Biochemist: The target is a thioredoxin family protein from Halobacillus: MSEVILYVKDNCGLCEEVKDLLSLFEVQVVLVDIESDPALLEKYMLEIPVLKIGEEELDYRKIDYFELMKRLQ

The starting binder is a nanobody, numbered sequentially: AVQLQASGGGFVQPGGSLRLSCAASGFTNDNIVMGWFRQAPGKEREFVSYIDWNGGTTRYEDSVKGRFTISRDNSKNTVYLQMNSLRAEDTATYYCAAKDMGIRLRLYEAYWGQGTQVTVSS

Co-folded model of the target and the binder:
């Protein structure tokens, strides 16, 4: 079973869309709230949602069903 | 089009204060996050402060906590950074940035203002 990390915040519309998309796959999703740590805000404030699969990070521009199929099947 | 206008920089002695402003135009909703970043010559850009317009949540980089305050004027679409007890290490070009977090915004693009210079020198 794959484990993925999704960097998000509350009240983020596209973050919710990505959560819904990930629910179509058999993965364990670890949600990380970027507001919890200034270092996370520095890195991700302007990029969220960001999905980390292994060492690869996908920003919101790249997250769609086909890209996830390539990596999570 | 979304535009951010940063202003309020200047020269100040250590211990002094400045207030930066970031005026935003072109946003169509209140689900916006904004932040201040700074970059000194020869250094990487670093996070300074953050505000979530809708939820009112604010955050600060540790070295500015207690000295800087980020706030928003709901009536003017303007975010402020009140900088007190300024130190030489606060010298940098300060940039405001914003991201629209609304569901209806097709682009989800990040926007940057032009920098405003803050110089703290004796």
């Amino acid at each position: 079973m794959s484990e993925v990390i999704l960097y998000v915040k509350d009240n983020c519309g596209l973050c919710e869309e990505v959560k819904d998309l990930l629910s179509l796959f058999e993965v364990q999703v670890v949600l990380v709230d970027i507001e919890s740590d200034p270092a996370l805000l520095e890195k991700y404030m302007l990029e969220i949602p960001v999905l980390k699969i292994g060492e690869e990070e996908l920003d919101y521009r790249k997250i769609d069903y086909f890209e996830l199929m390539k990596r999570l099947q | 089009a979304v535009q951010l206008q940063a202003s309020g920089g200047g020269f100040v002695q250590p211990g002094g204060s400045l207030r930066l402003s970031c005026a935003a135009s072109g946003f169509t909703n209140d689900n916006i996050v904004m932040g201040w970043f700074r970059q000194a010559p020869g250094k990487e850009r670093e996070f300074v402060s953050y505000i979530d317009w809708n939820g009112g949540t604010t955050r600060y980089e540790d070295s500015v906590k207690g000295r800087f305050t980020i706030s928003r004027d709901n009536s003017k679409n303007t975010v402020y950074l009140q900088m007190n007890s300024l130190r030489a290490e606060d010298t940098a070009t300060y940039y405001c940035a914003a991201k629209d977090m609304g569901i209806r915004l097709r682009l989800y693009e990040a926007y940057w203002g032009q920098g405003t210079q803050v110089t703290v020198s004796s």

How does it sit?

Structural biologist: Every structure and binding effect here is computed, and none is measured. The binder's V33, F37 and Y50 rest against target M45, while its A97, K99, A110 and W112 surround target L46. CDR2 meets the target's K9 and E35, and M101 in CDR3 reaches target C12 and I48. This design is our reference until a variant beats it.

Biochemist: Would G35W make the binder better?

Structural biologist: Probably not; it looks far worse. This CDR1 glycine only grazes target M45, and tryptophan leaves no reliable bound arrangement. There may be too little room for an indole ring.

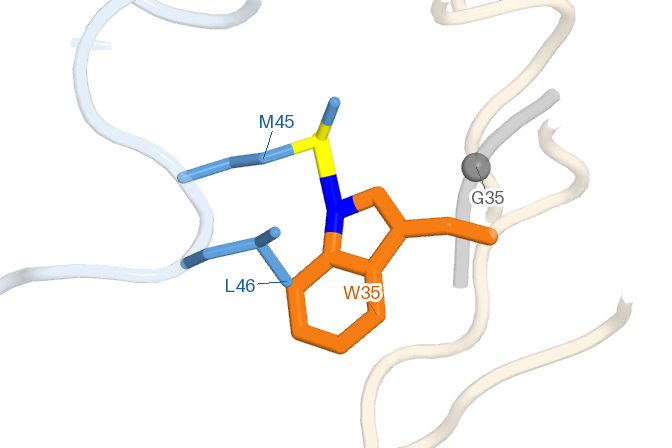
G35W near target M45 and L46, with the old side chain gray, the new one orange and target residues blue. Dashes in these pictures mark polar contacts in a single prediction; the discussion ignores those that don't recur across predictions.

Biochemist: Can V33I/G35L be regarded as beneficial?

Structural biologist: No, it is predicted to be very detrimental. Binder V33 lies against target K9 and M45, and enlarging both CDR1 residues makes the placement uncertain. Crowding at 35 would fit again, though isoleucine could contribute.

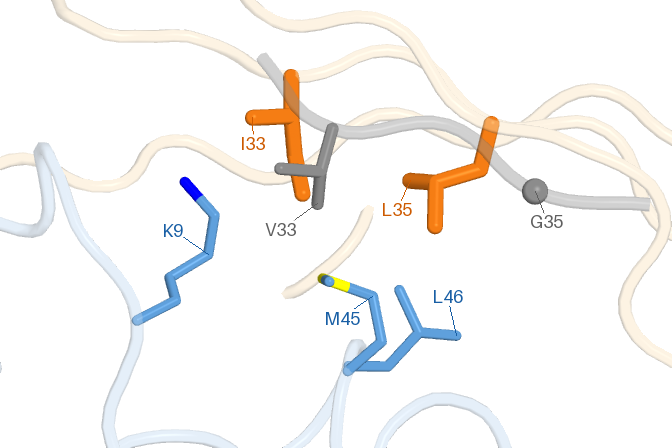
V33I/G35L beside target K9, M45 and L46.

Biochemist: What does A98P do to binding?

Structural biologist: It severely impairs predicted binding. This CDR3 alanine scarcely meets target L46, and the variant has no dependable pose. That contact explains little, but proline might distort the loop's base.

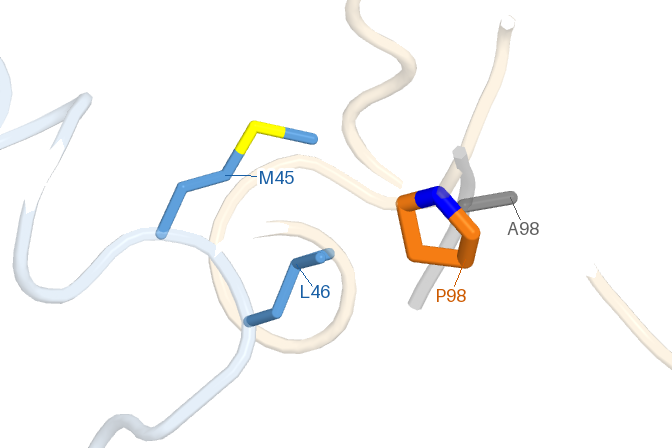
A98P laid onto the reference pose, with target M45 and L46.

Biochemist: Does binding rise after A97I?

Structural biologist: No, it is expected to fall sharply. Alanine's methyl group sits against target L46, whereas the isoleucine variant cannot be placed confidently. A branched side chain may overfill that space.

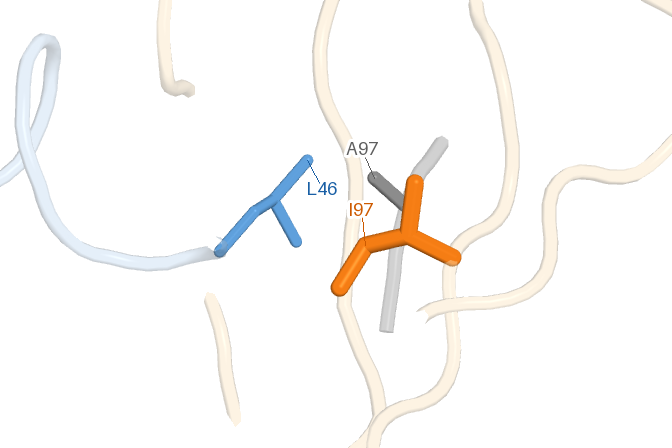
A97I next to target L46.

Biochemist: Would N31L/T57R/R59Y outcompete the reference?

Structural biologist: No, it is predicted to lose badly. Binder N31 hydrogen-bonds to target N11, T57 touches target E35, and R59 bonds to that glutamate's backbone while contacting target L41. The variant's position is unresolved. Lost hydrogen bonds could matter, but no single swap can be blamed.

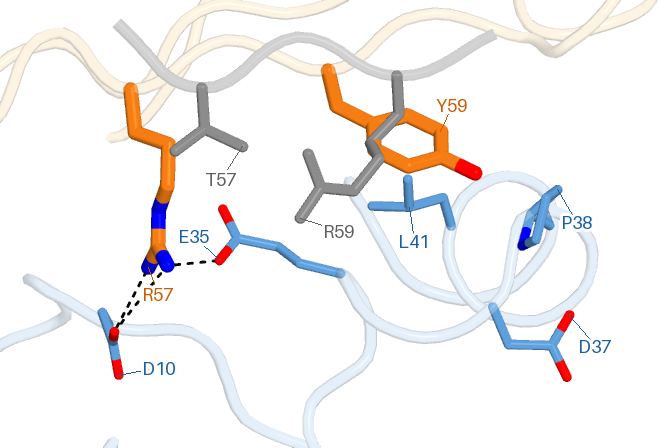
T57R/R59Y with target D10, E35, D37, P38 and L41.

Biochemist: Would D52S strengthen the grip?

Structural biologist: No, it weakens the modelled grip. This CDR2 aspartate forms a salt bridge with target K9, and serine yields no trustworthy pose. The bridge probably outweighs any repulsion from nearby target E35.

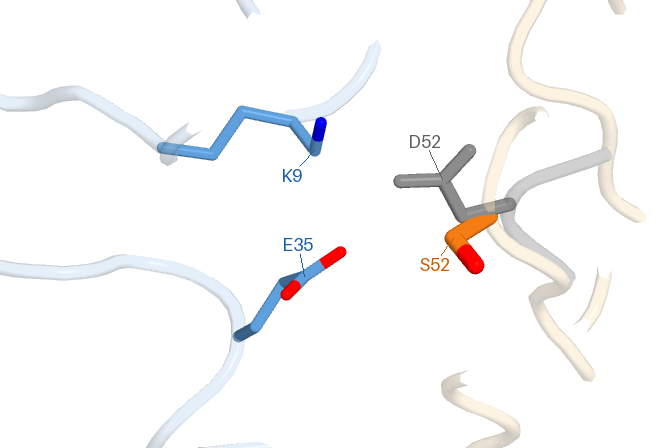
D52S near target K9 and E35.

Biochemist: Would G55K make the binder better?

Structural biologist: Probably, yes. This CDR2 glycine has no steady contact, whereas lysine lies against target D10 and forms salt bridges with both D10 and E35. Those attractions seem to outweigh new like-charge approaches, of binder K55 to target K9 and binder D52 to target D10. K55 joins the reference.

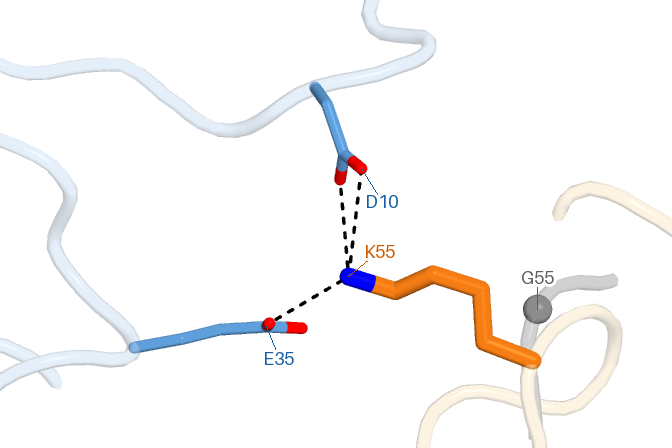
G55K with target D10 and E35.

Biochemist: Can R59K be considered beneficial?

Structural biologist: No, it looks inconsequential in the prediction. Lysine keeps arginine's hydrogen bond to the target's E35 backbone and its contact with L41, adding some packing against E35. Either long, basic side chain seems adequate, and the reference keeps R59.

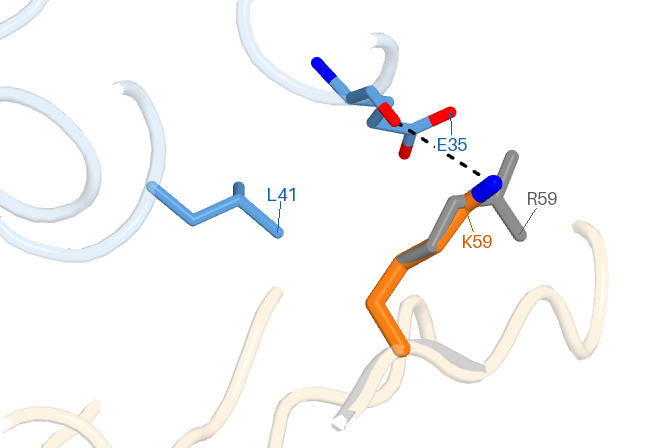
R59K beside target E35 and L41.

Biochemist: Explain what M34V/K99D/R106P does.

Structural biologist: It greatly impairs computed binding. Binder M34 brushes target M45, while K99 hydrogen-bonds to the target backbone at L46, and binder R106 does so at Y60 and I63. No convincing complex remains. Aspartate and proline side chains cannot donate such bonds, which may contribute, but the swaps' effects are inseparable.

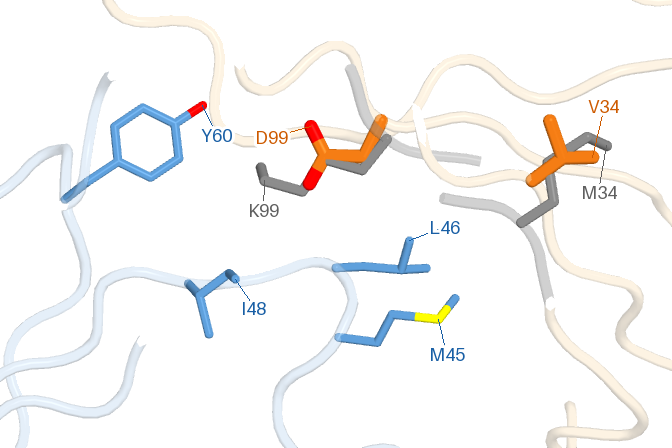
M34V/K99D with target M45, L46, I48 and Y60.

Biochemist: Does binding rise after K99F?

Structural biologist: No, predicted binding falls steeply. Lysine both packs against target L46 and bonds to its backbone; with phenylalanine, the placement is unreliable. A rigid, bulky ring may fit poorly where a flexible chain is accommodated.

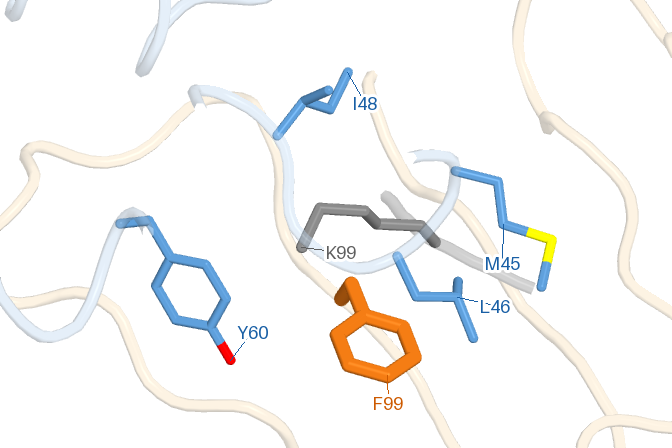
K99F near target M45, L46, I48 and Y60.

Biochemist: Would Y50M/M101W/R106I outcompete the reference?

Structural biologist: No, it is expected to lose by a wide margin. Binder Y50 hydrogen-bonds to target E35 and covers L41 and M45, while binder M101 nestles among target K9, C12 and I48. The variant finds no clear pose. Losing the Y50 or R106 hydrogen bonds, or crowding from tryptophan, could each be responsible.

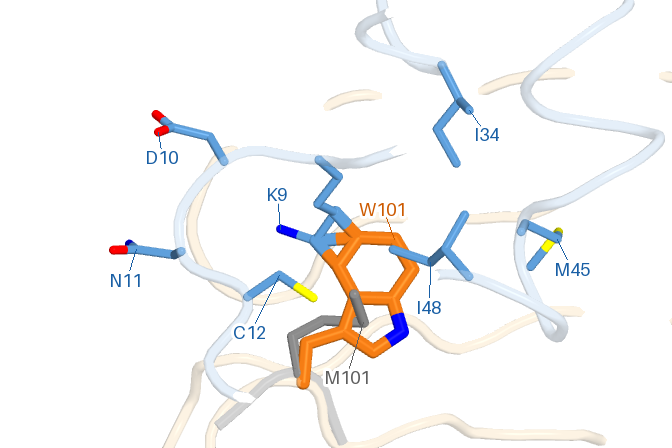
M101W amid target residues including K9, C12, M45 and I48.

Biochemist: Would Y50W/T57H/A98Y strengthen the grip?

Structural biologist: No, the predicted grip is much weaker. Binder T57 and A98 only skim target E35 and L46, respectively, and the new contacts cannot be assigned reliably. Every swap adds bulk and Y50's hydroxyl disappears, so several causes are possible.

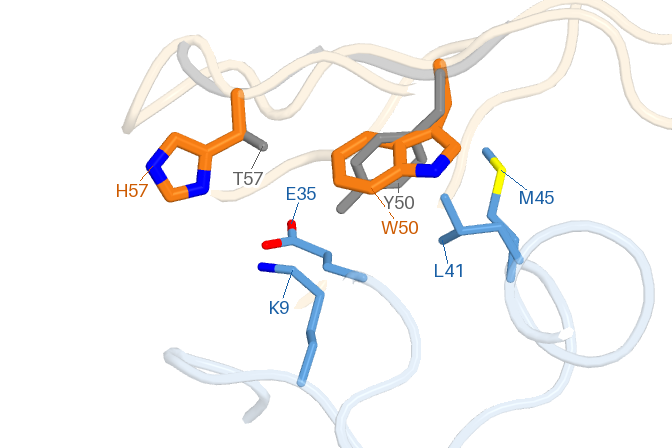
Y50W/T57H laid onto the reference pose, with target K9, E35, L41 and M45.

Biochemist: Would Y50L/T57Y/M101N make the binder better?

Structural biologist: Probably not; it looks far worse, with no well-defined complex. Leucine cannot reproduce Y50's hydrogen bond to target E35, tyrosine at 57 adds bulk nearby, and short, polar asparagine may suit target C12 and I48 less than methionine does. Their individual shares are unknown.

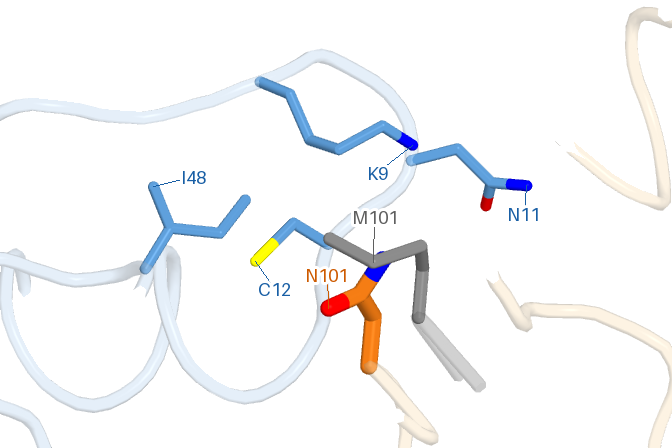
M101N with target K9, N11, C12 and I48.

Biochemist: Can K99R be regarded as beneficial?

Structural biologist: Yes, it is predicted to help. Lysine's hydrogen bond to the target backbone at L46 gives way to bonds at M45 and I48, and arginine packs against both L46 and I48. Its broader guanidinium group may compensate for the loss of binder Y108's backbone bond to target Y60. The reference now carries G55K/K99R.

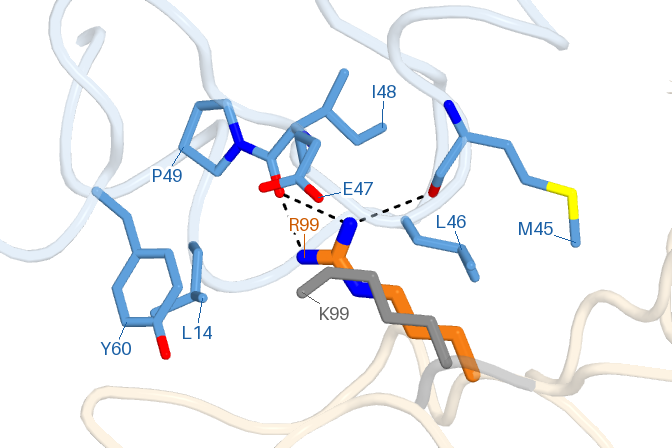
K99R among target residues including M45, L46, I48 and Y60.

Biochemist: What does L107F/E109D do?

Structural biologist: It enhances modelled binding. Binder E109 has no steady partner, but the shorter aspartate forms a salt bridge with target R61. Binder L107 grazes target Y60, while phenylalanine makes no lasting contact. Elsewhere, binder F37 reaches target L46, Y108 regains its bond to target Y60, and R99 shifts a hydrogen bond from target M45 to L46 while losing its I48 packing. The bridge is a plausible cause, though neither swap is isolated. Both enter the reference.

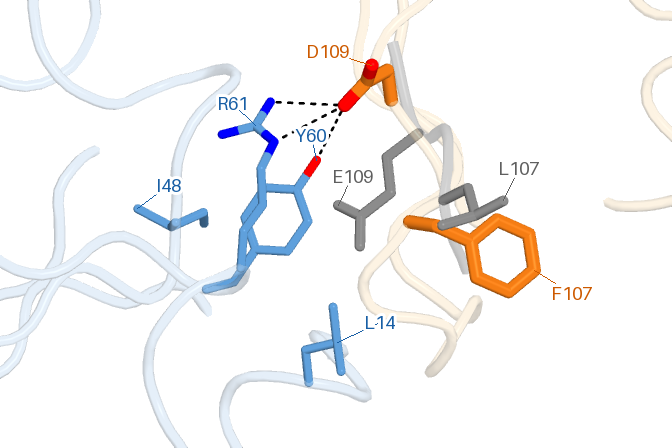
L107F/E109D with target L14, I48, Y60 and R61.

Biochemist: Does binding rise after R99G/I103V/D109E?

Structural biologist: Yes, it is predicted to rise. Glycine gives up arginine's bonds to the target's L46 and I48 backbone and merely brushes L46. Glutamate loses the bridge to target R61, and position 103 stays peripheral, near target L14. Binder F37 also leaves target L46, and binder R104 leaves target G13. In return, binder L105 packs against target L14 and bonds through its own backbone to target E17, while binder N31 gains a bond to target N11. Glycine may let CDR3 settle differently, but the swapped residues' own contacts do not explain the gain. All three swaps are kept.

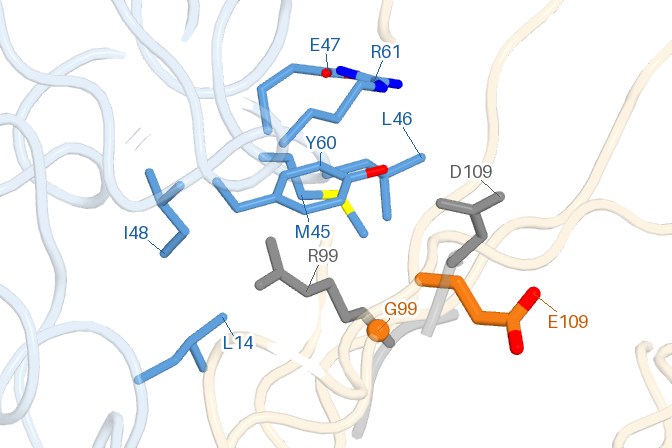
R99G/D109E with target residues including L14, L46, I48, Y60 and R61.

Biochemist: Which variant is best overall?

Structural biologist: That last one, which is predicted to bind far better than the start, with a confidently modelled interface. Its net changes are G55K/K99G/I103V/L107F: AVQLQASGGGFVQPGGSLRLSCAASGFTNDNIVMGWFRQAPGKEREFVSYIDWNKGTTRYEDSVKGRFTISRDNSKNTVYLQMNSLRAEDTATYYCAAGDMGVRLRFYEAYWGQGTQVTVSS

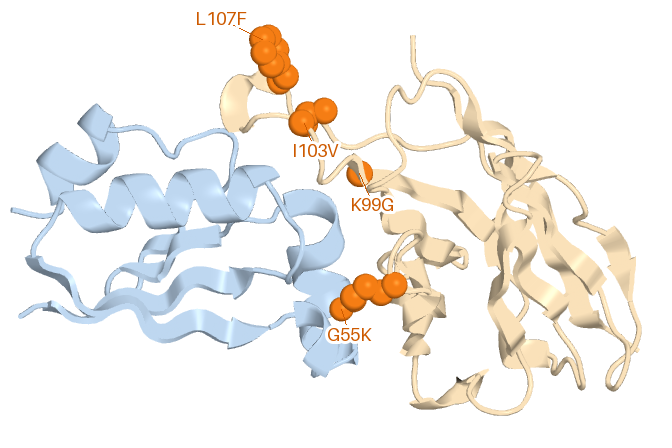
The final complex, with the target pale blue, the binder pale orange and side chains that differ from the start as orange spheres.

Biochemist: So what does this target want from a binder?

Structural biologist: The predictions favor hydrophobic cover for the target's L41, M45 and L46, supplied by aromatic binder residues F37, F47, Y50 and W112 and small alanines at 97 and 110. They favor matched charges in CDR2, with D52 facing target K9 and K55 facing target D10 and E35, and accept arginine or lysine at 59.

The preferred model also keeps polar N31 against target N11 and flexible, nonpolar M101 against target C12 and I48. Its L105 and Y108 cover target L14 and Y60, while R104 pairs with target E17. Binder position 99 appears to depend on context: arginine beats lysine, and glycine does well alongside I103V/D109E.

The predictions argue against bulk at binder positions 35 and 97, proline at 98, phenylalanine at 99 and serine at 52. Replacing Y50 or M101 also looks risky, although that evidence comes only from combined swaps.